A minibinder for a Fusobacterium HU family DNA-binding protein

Target, the HU family protein: MDKKSFINLYSKLSEKKMYKQEASKDVEVLLETVTELLEKGETVKFLNVGSFSILERKPRVISNPATRERMKIYPKKTVKFIPSKKVQEKLK

Starting binder, 94 residues: SKKRVIRVLKRLAKAAENLVKEIEKDVKDGKSKKEIMKKVGALEFMIALGLATYQYIEEKLEEDEKKKKKELKEVYEKLKELKDRVDKILKKLS

Predicted complex (target, then binder):
């Protein structure tokens, strides 16, 4: 499930009908806590629920338009979720 | 802040409960297995987020923060209950 889709779902599920901006802030808090846990190891598993891991992407080289210097940019690390085996199998 | 994290965790648990209620209703309404399983996948994600957040904040609480510890225990028990309710649904879906 991607972040944007989850923010939309979480907003709709909130009892007091939360605006997307508020929902986005809550989701960032949750993902930040997961990211901090993952810094101690590469995977956090919850039996029969699922697991989180960090996706690392290769750095990209771009030209800084202001300075014309070449610079490496590192994409923001993202959190990947893997659902339980039962759910994966039933989602085909 | 610890207070903010706990507040968000409580909101997440409530949203997860509402999703379980939707799943239970979808089953009664005869919705397709595919539609139901998409919501079950989202619920597993929400429960996992909740458990990770619980683990994160539990180890940061001091011994004298009894109110926060009580709130965390209540959320943990709620997440466990929601998982059990969905597991019953998964058994019904062949």
């Amino acid at each position: 499930m991607d972040k944007k889709s989850f923010i939309n779902l979480y907003s709709k599920l909130s009892e007091k009908k939360m605006y997307k901006q508020e929902a986005s802030k809550d989701v960032e808090v949750l993902l930040e806590t997961v990211t901090e846990l993952l810094e101690k190891g590469e995977t956090v598993k919850f039996l029969n629920v699922g697991s989180f891991s960090i996706l690392e992407r290769k750095p990209r080289v771009i030209s800084n338009p202001a300075t014309r210097e070449r610079m490496k940019i590192y994409p923001k690390k993202t959190v990947k979720f893997i659902p339980s085996k039962k759910v994966q199998e039933k989602l085909k | 802040s610890k207070k903010r994290v706990i507040r968000v965790l409580k909101r997440l648990a409530k949203a997860a409960e509402n999703l379980v209620k939707e799943i239970e209703k979808d089953v009664k309404d005869g919705k397709s297995k595919k539609e139901i399983m998409k919501k079950v996948g989202a619920l597993e994600f929400m429960i996992a987020l909740g458990l990770a957040t619980y683990q994160y904040i539990e180890e940061k609480l001091e011994e004298d923060e009894k109110k926060k510890k009580k709130e965390l225990k209540e959320v943990y028990e709620k997440l466990k209950e929601l998982k059990d309710r969905v597991d019953k649904i998964l058994k019904k879906l062949s």

The site combined a helical face of the target, bearing F6, Y10, L13 and L30, with a hydrophobic patch of strands and loops around F46, V49, F52 and F81. The binder laid its first helix against the helical face and its second across both regions, while its third reached target N48 and V49. All structures and binding outcomes described here came from computation, not measurement. Each variant carried mutations to the incumbent, the best binder up to that point.

The first variant was K83→Q + L93→Q. Binder K83 had hydrogen-bonded to the backbone of target N48, and L93 had grazed target K90. The pair was predicted to be neutral, and the starting design stayed. Q83 lost the bond but still touched target V49, suggesting that the bond contributed little.

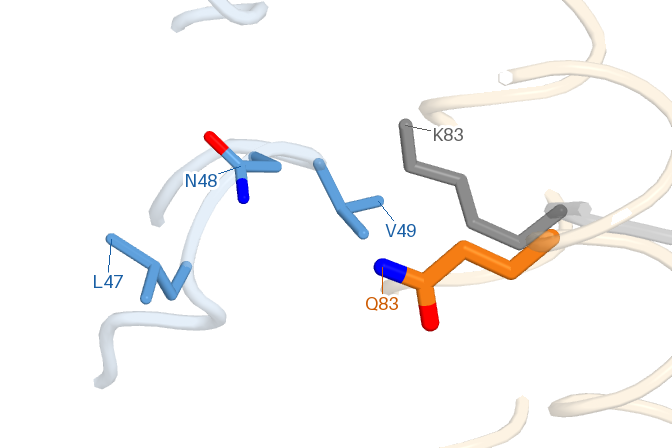
K83→Q beside target L47, N48 and V49, with the old side chain gray, the new one orange and target residues blue. Here and below, any dashes link polar atoms that lie close in one sampled model; the text goes by what most predictions agree on, which may be fewer bonds.

In L51→M + T53→I, the leucine had rested on target F46, and the threonine had touched target L30 and hydrogen-bonded to target T33. Predicted affinity fell. M51 kept its partner, while I53 reached target V34 but gave up the hydrogen bond, and binder E59 lost its salt bridge to target K40. The polar losses may have outweighed the added packing.

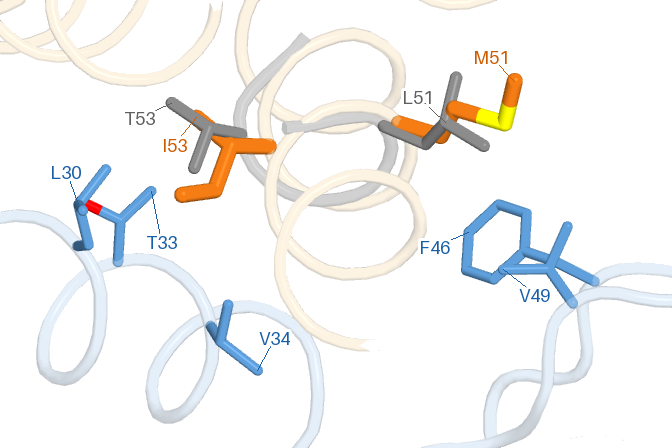
L51→M + T53→I with target L30, T33, V34 and F46.

Next came L19→F + F45→Y. Binder L19 had lain against target L13, and F45 among target F6, F52 and F81. Predicted affinity held steady, and neither mutation was kept. F19 added target L9 and Y45 added target M1, gains possibly offset by binder L49 parting from target L30.

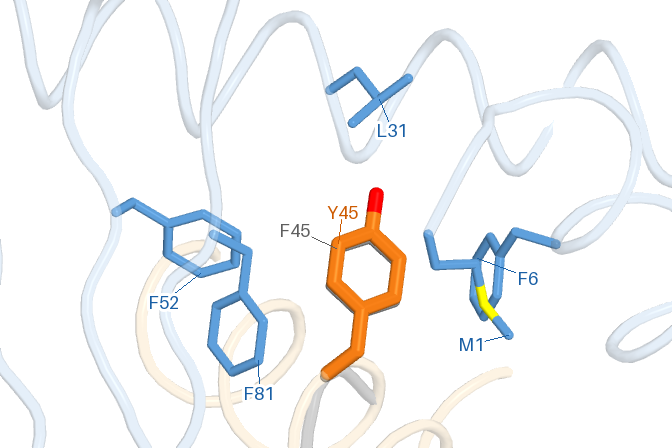
F45→Y among target M1, F6, F52 and F81.

L49→M + L51→R altered two leucines of the second helix, which had contacted target F6, L30 and F52, and target F46, respectively. The variant was predicted to be strongly deleterious. M49 left the aromatic rings for target L31 and V34, and R51 found no stable partner. A charge probably suited this hydrophobic surface poorly, although either mutation could have been costly.

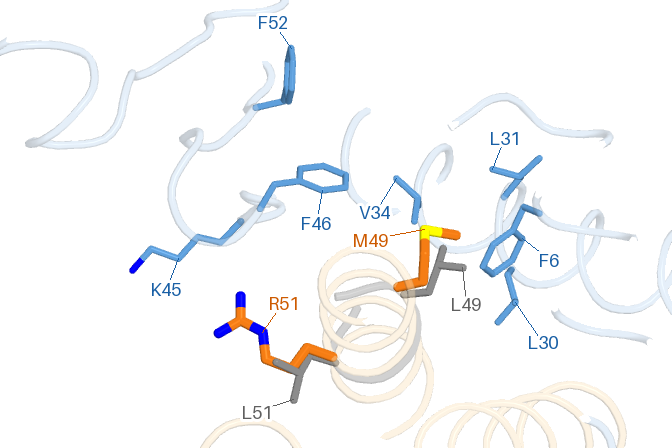
L49→M + L51→R with target F6, L30, F46 and F52.

Before N18→S + L90→V, binder N18 had hydrogen-bonded to the backbone of target L13, and L90 had only brushed target V87 and K90. The prediction was neutral, leaving the incumbent in place. Serine made the same bond, apparently an adequate substitute, and V90 settled against target K90.

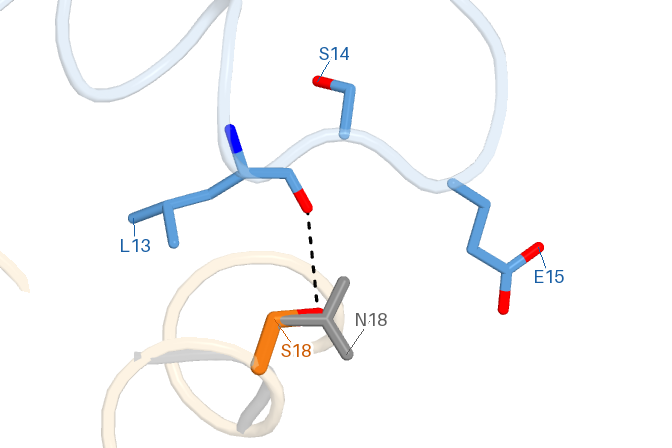
N18→S beside target L13, S14 and E15.

A42→D + F45→Y revisited the phenylalanine in the target's aromatic cluster, along with an alanine that had scarcely reached target M1 and L9. Predicted affinity rose, and this variant became the incumbent. D42 now lay against both those residues, Y45 added target M1 to its aromatic contacts, and binder Q55 gained hydrogen bonds to target E42 and the T43 backbone. Since the tyrosine had appeared in a neutral pair, the aspartate or the combination may have mattered, perhaps by covering the target's amino terminus more fully.

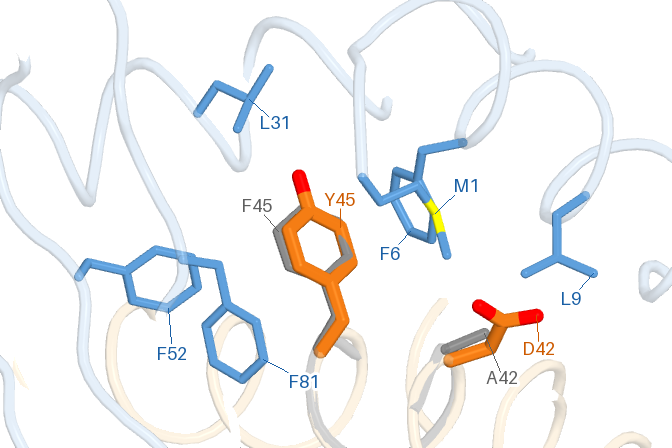
A42→D + F45→Y with target M1, F6, L9, F52 and F81.

A15→G + L19→I + E44→G + Y56→L spanned two helices. Binder A15 and L19 had shared target L13, E44 had touched target V49 and V87 and hydrogen-bonded to target S84, and Y56 had bonded to target E36. Predicted affinity decreased sharply. I19 and L56 maintained their packing, though without the tyrosine's bond, but both glycines were left almost out of contact. Glycine offers no side chain and tends to destabilize helices, making these two the likeliest causes.

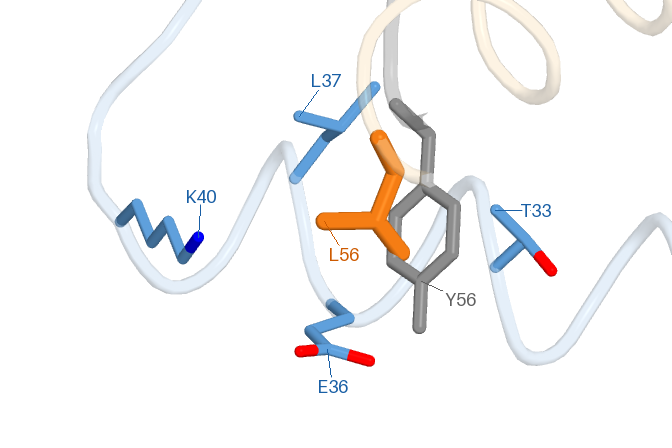
Y56→L beside target T33, E36, L37 and K40.

In T53→N + K91→D, the threonine had engaged target L30 and T33, whereas the lysine had lacked a lasting partner. The pair was predicted to be beneficial and was carried forward. N53 preserved the hydrogen bond to target T33 and added one to the backbone of target L30, while D91 formed a salt bridge with target K86. Either the amide's extra bonding capacity or the reversed charge could have accounted for the gain.

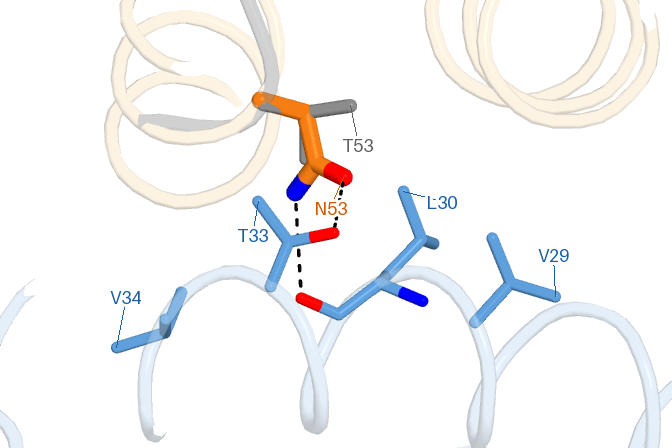
T53→N with target V29, L30, T33 and V34.

V8→T + L19→M + L90→N + D91→M followed. Binder V8 had sat against target D26, V29 and L30, L19 against target L13, and L90 against target K86, V87 and K90, with D91 paired to target K86. Predicted affinity fell. T8 and M19 retained their neighbors, but N90 held only target K90 and the salt bridge disappeared, which pointed tentatively to the third helix.

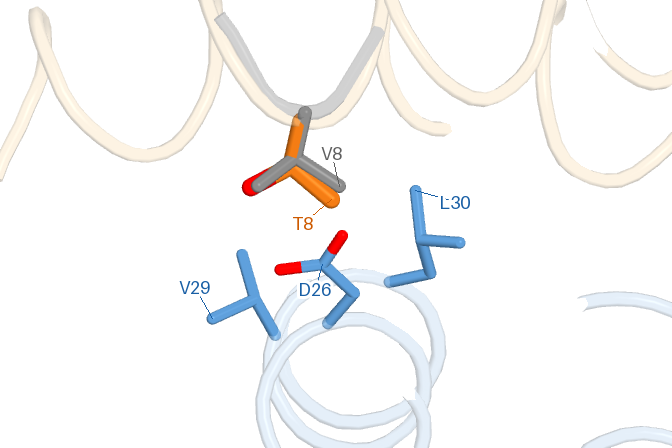
V8→T beside target D26, V29 and L30.

In V5→F + E44→Q + L51→T + N53→V, binder V5 had skimmed target V29 and L51 had touched target F46, while E44 had hydrogen-bonded to target S84, and N53 to target L30 and T33. The set was predicted to be deleterious. All the new side chains made contact, but those hydrogen bonds vanished. As with isoleucine earlier, a nonpolar residue at binder position 53 may have been part of the cost.

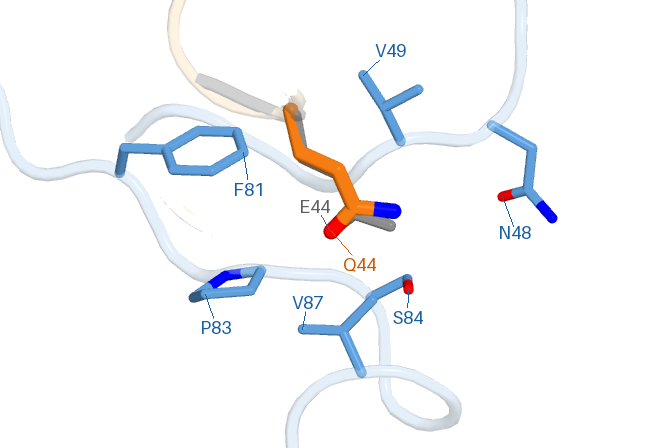
E44→Q with target V49, F81, S84 and V87.

R11→Y + L19→Q + K33→A + K83→Y replaced three basic residues and a leucine. Binder R11 had formed salt bridges with target E22 and D26, while L19, K33 and K83 had met target L13, K90 and N48, respectively. A large decrease in predicted affinity followed. Q19 and Y83 kept their partners, A33 had none, and Y11 touched only target Y10. Losing the charge opposite the acidic patch seemed the most plausible cause.

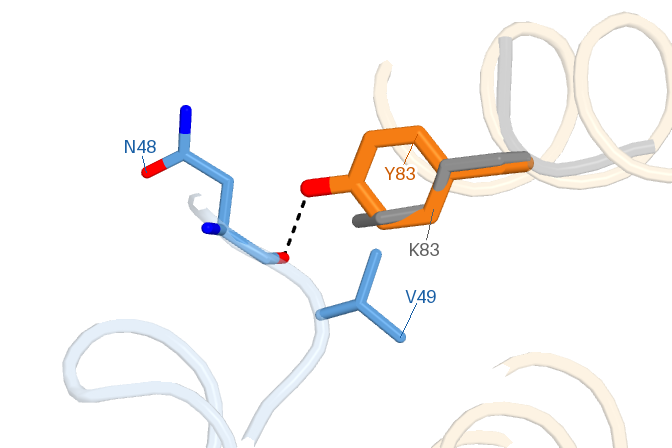
K83→Y beside target N48 and V49.

R11→K + L12→I changed the same salt-bridging arginine and a leucine that had rested on target Y10 and L30. Predicted affinity was essentially unchanged, and the incumbent stood. K11 kept the bridges to target E22 and D26, and I12 kept the leucine's contacts, suggesting that charge and hydrophobicity mattered more here than exact shape.

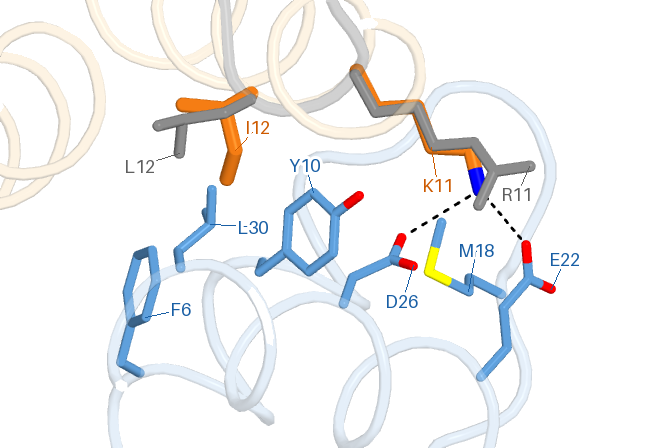
R11→K + L12→I with target Y10, E22, D26 and L30.

The next variant was A15→W + Y45→M + L49→F + A52→L. Binder A15 had faced target Y10 and L13, Y45 and L49 had shared target F6 and F52, and A52 had touched target F46. Predicted affinity fell steeply. M45 lost target F52, yet W15, F49 and L52 all reached more of the target, so the contacts did not readily explain the result. Crowding by the larger side chains was one possibility.

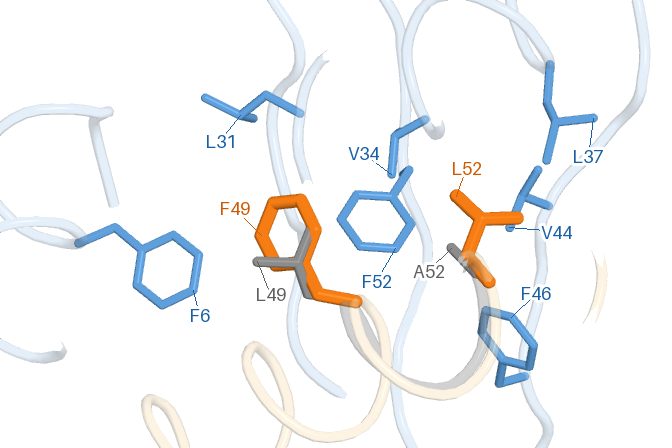
L49→F + A52→L among target F6, V34, L37, F46 and F52.

E44→M + Y56→L exchanged the glutamate bonded to target S84 and the tyrosine lying along target T33, E36 and L37. This pair was predicted to be neutral and was not adopted. Both replacements preserved the packing, and binder K60 gained a salt bridge to target E36. The bonds to target S84 were lost and thus appeared dispensable.

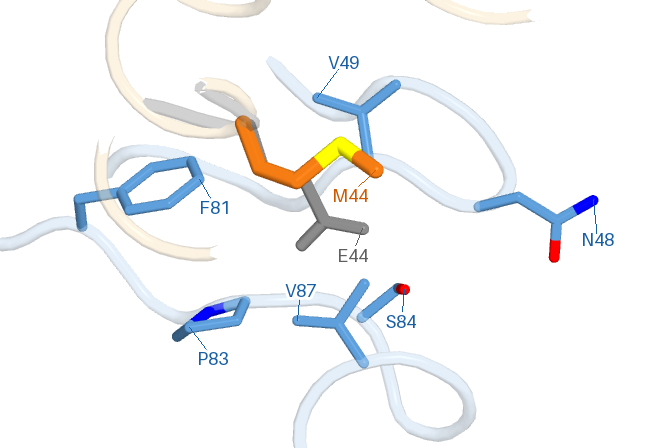
E44→M with target V49, F81, S84 and V87.

In A52→Y + K83→T, the alanine had touched target F46, and the lysine target N48 and V49. Predicted affinity hardly moved, so the incumbent remained. Y52 reached target V34, L37 and V44 and hydrogen-bonded to the backbone of target F52, while T83 lost contact. Binder position 52 could evidently accept a large residue, though a gain and a loss may have cancelled.

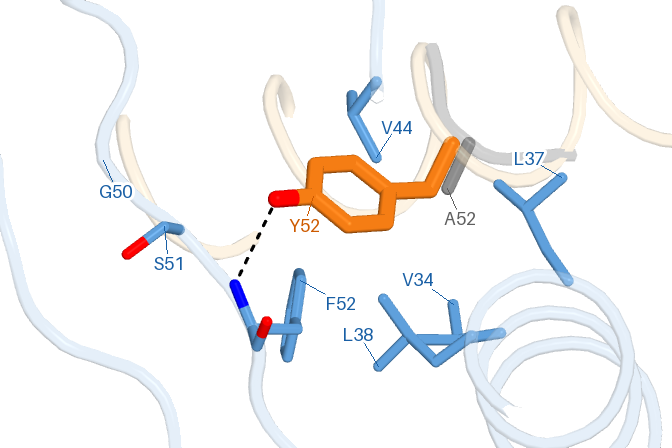
A52→Y among target V34, L37, V44, S51 and F52.

V8→H + K14→R altered the first helix, where the valine had met target D26, V29 and L30 and the lysine had paired with target E15. Predicted affinity decreased. H8 added a hydrogen bond to target D26, but R14 did not sustain the salt bridge. That loss, or the bulkier ring at binder position 8, may have been responsible.

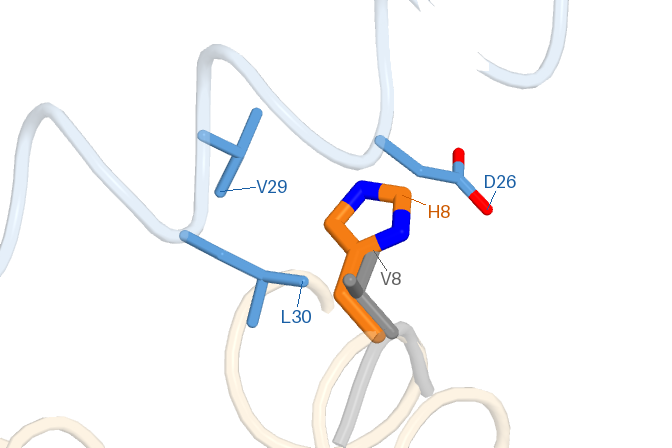
V8→H beside target D26, V29 and L30.

In L19→Y + E44→Y + K60→R + S94→N, binder L19 had touched target L13, and E44 target V49, F81, S84 and V87. Binder K60 had stood near the like charge of target K40, and S94 had grazed target K90. Predicted affinity increased, making this the incumbent. Y19 extended to target L9, Y44 retained target V49 and V87, R60 formed a salt bridge with target E36, and N94 bonded to the backbone of target K90. Binder E22 also paired with target K12. The benefit may have been spread around the rim of the site, and no single mutation could be credited.

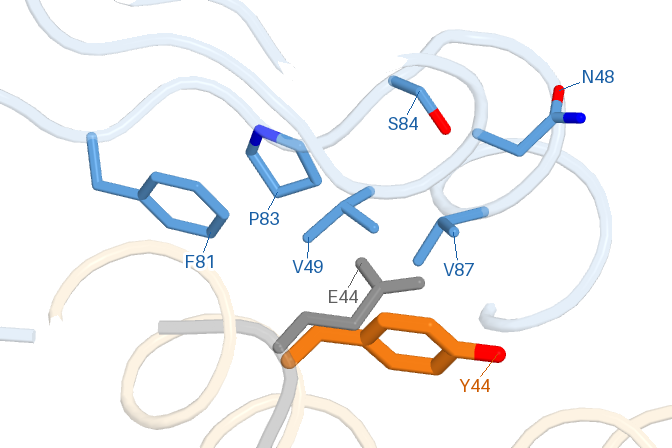
E44→Y with target V49, F81, S84 and V87.

Y44→N + Y45→F replaced adjacent tyrosines, the first lying on target V49 and V87, the second among target M1, F6, F52 and F81. The change was predicted to be deleterious. N44 kept its neighbors and bonded to the backbone of target V49, but F45 lost target M1, and binder V40 and L90 parted from target L91. Reduced surface coverage probably outweighed the new bond.

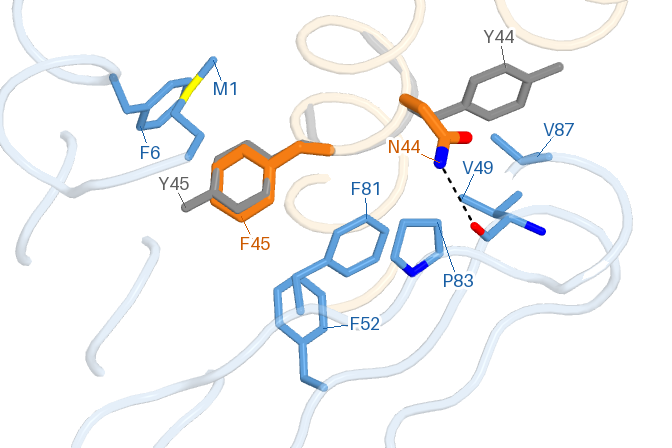
Y44→N + Y45→F with target M1, F6, V49, F52, F81 and V87.

The best design therefore carried L19→Y + A42→D + E44→Y + F45→Y + T53→N + K60→R + K91→D + S94→N. Its predicted affinity was far above that of the starting binder, and its interface was modelled with confidence.

Best design: SKKRVIRVLKRLAKAAENYVKEIEKDVKDGKSKKEIMKKVGDLYYMIALGLANYQYIEERLEEDEKKKKKELKEVYEKLKELKDRVDKILDKLN

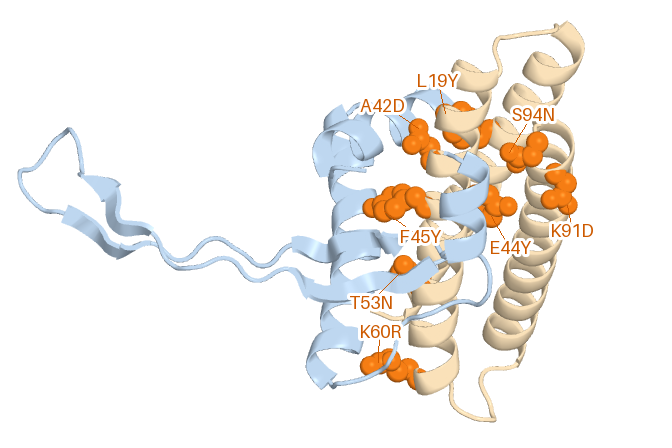
The whole final complex, with the target pale blue, the binder pale orange and side chains that differ from the start as orange spheres.

The predictions favored a binder whose second helix supplied a hydrophobic center: tyrosine at 45 and leucine at 49 against the target's aromatic cluster, and leucine at 51 on target F46. Around these they favored aspartate at 42, asparagine at 53 bonding to target L30 and T33, and a side chain at 44 long enough to cover target V49 and V87. On the first helix, the preferred pattern was valine at 8, alanine at 15, lysine at 14, and arginine or lysine at 11 facing target E22 and D26. Binder Y19, R60, D91 and N94 completed the rim.

The changes to avoid, as judged by predicted affinity, were glycine in the contact helices, a charge at binder position 51, loss of the charge at 11, a nonpolar residue at 53, and enlarging several central side chains at once. Because every variant combined mutations, these preferences remained inferences about individual positions.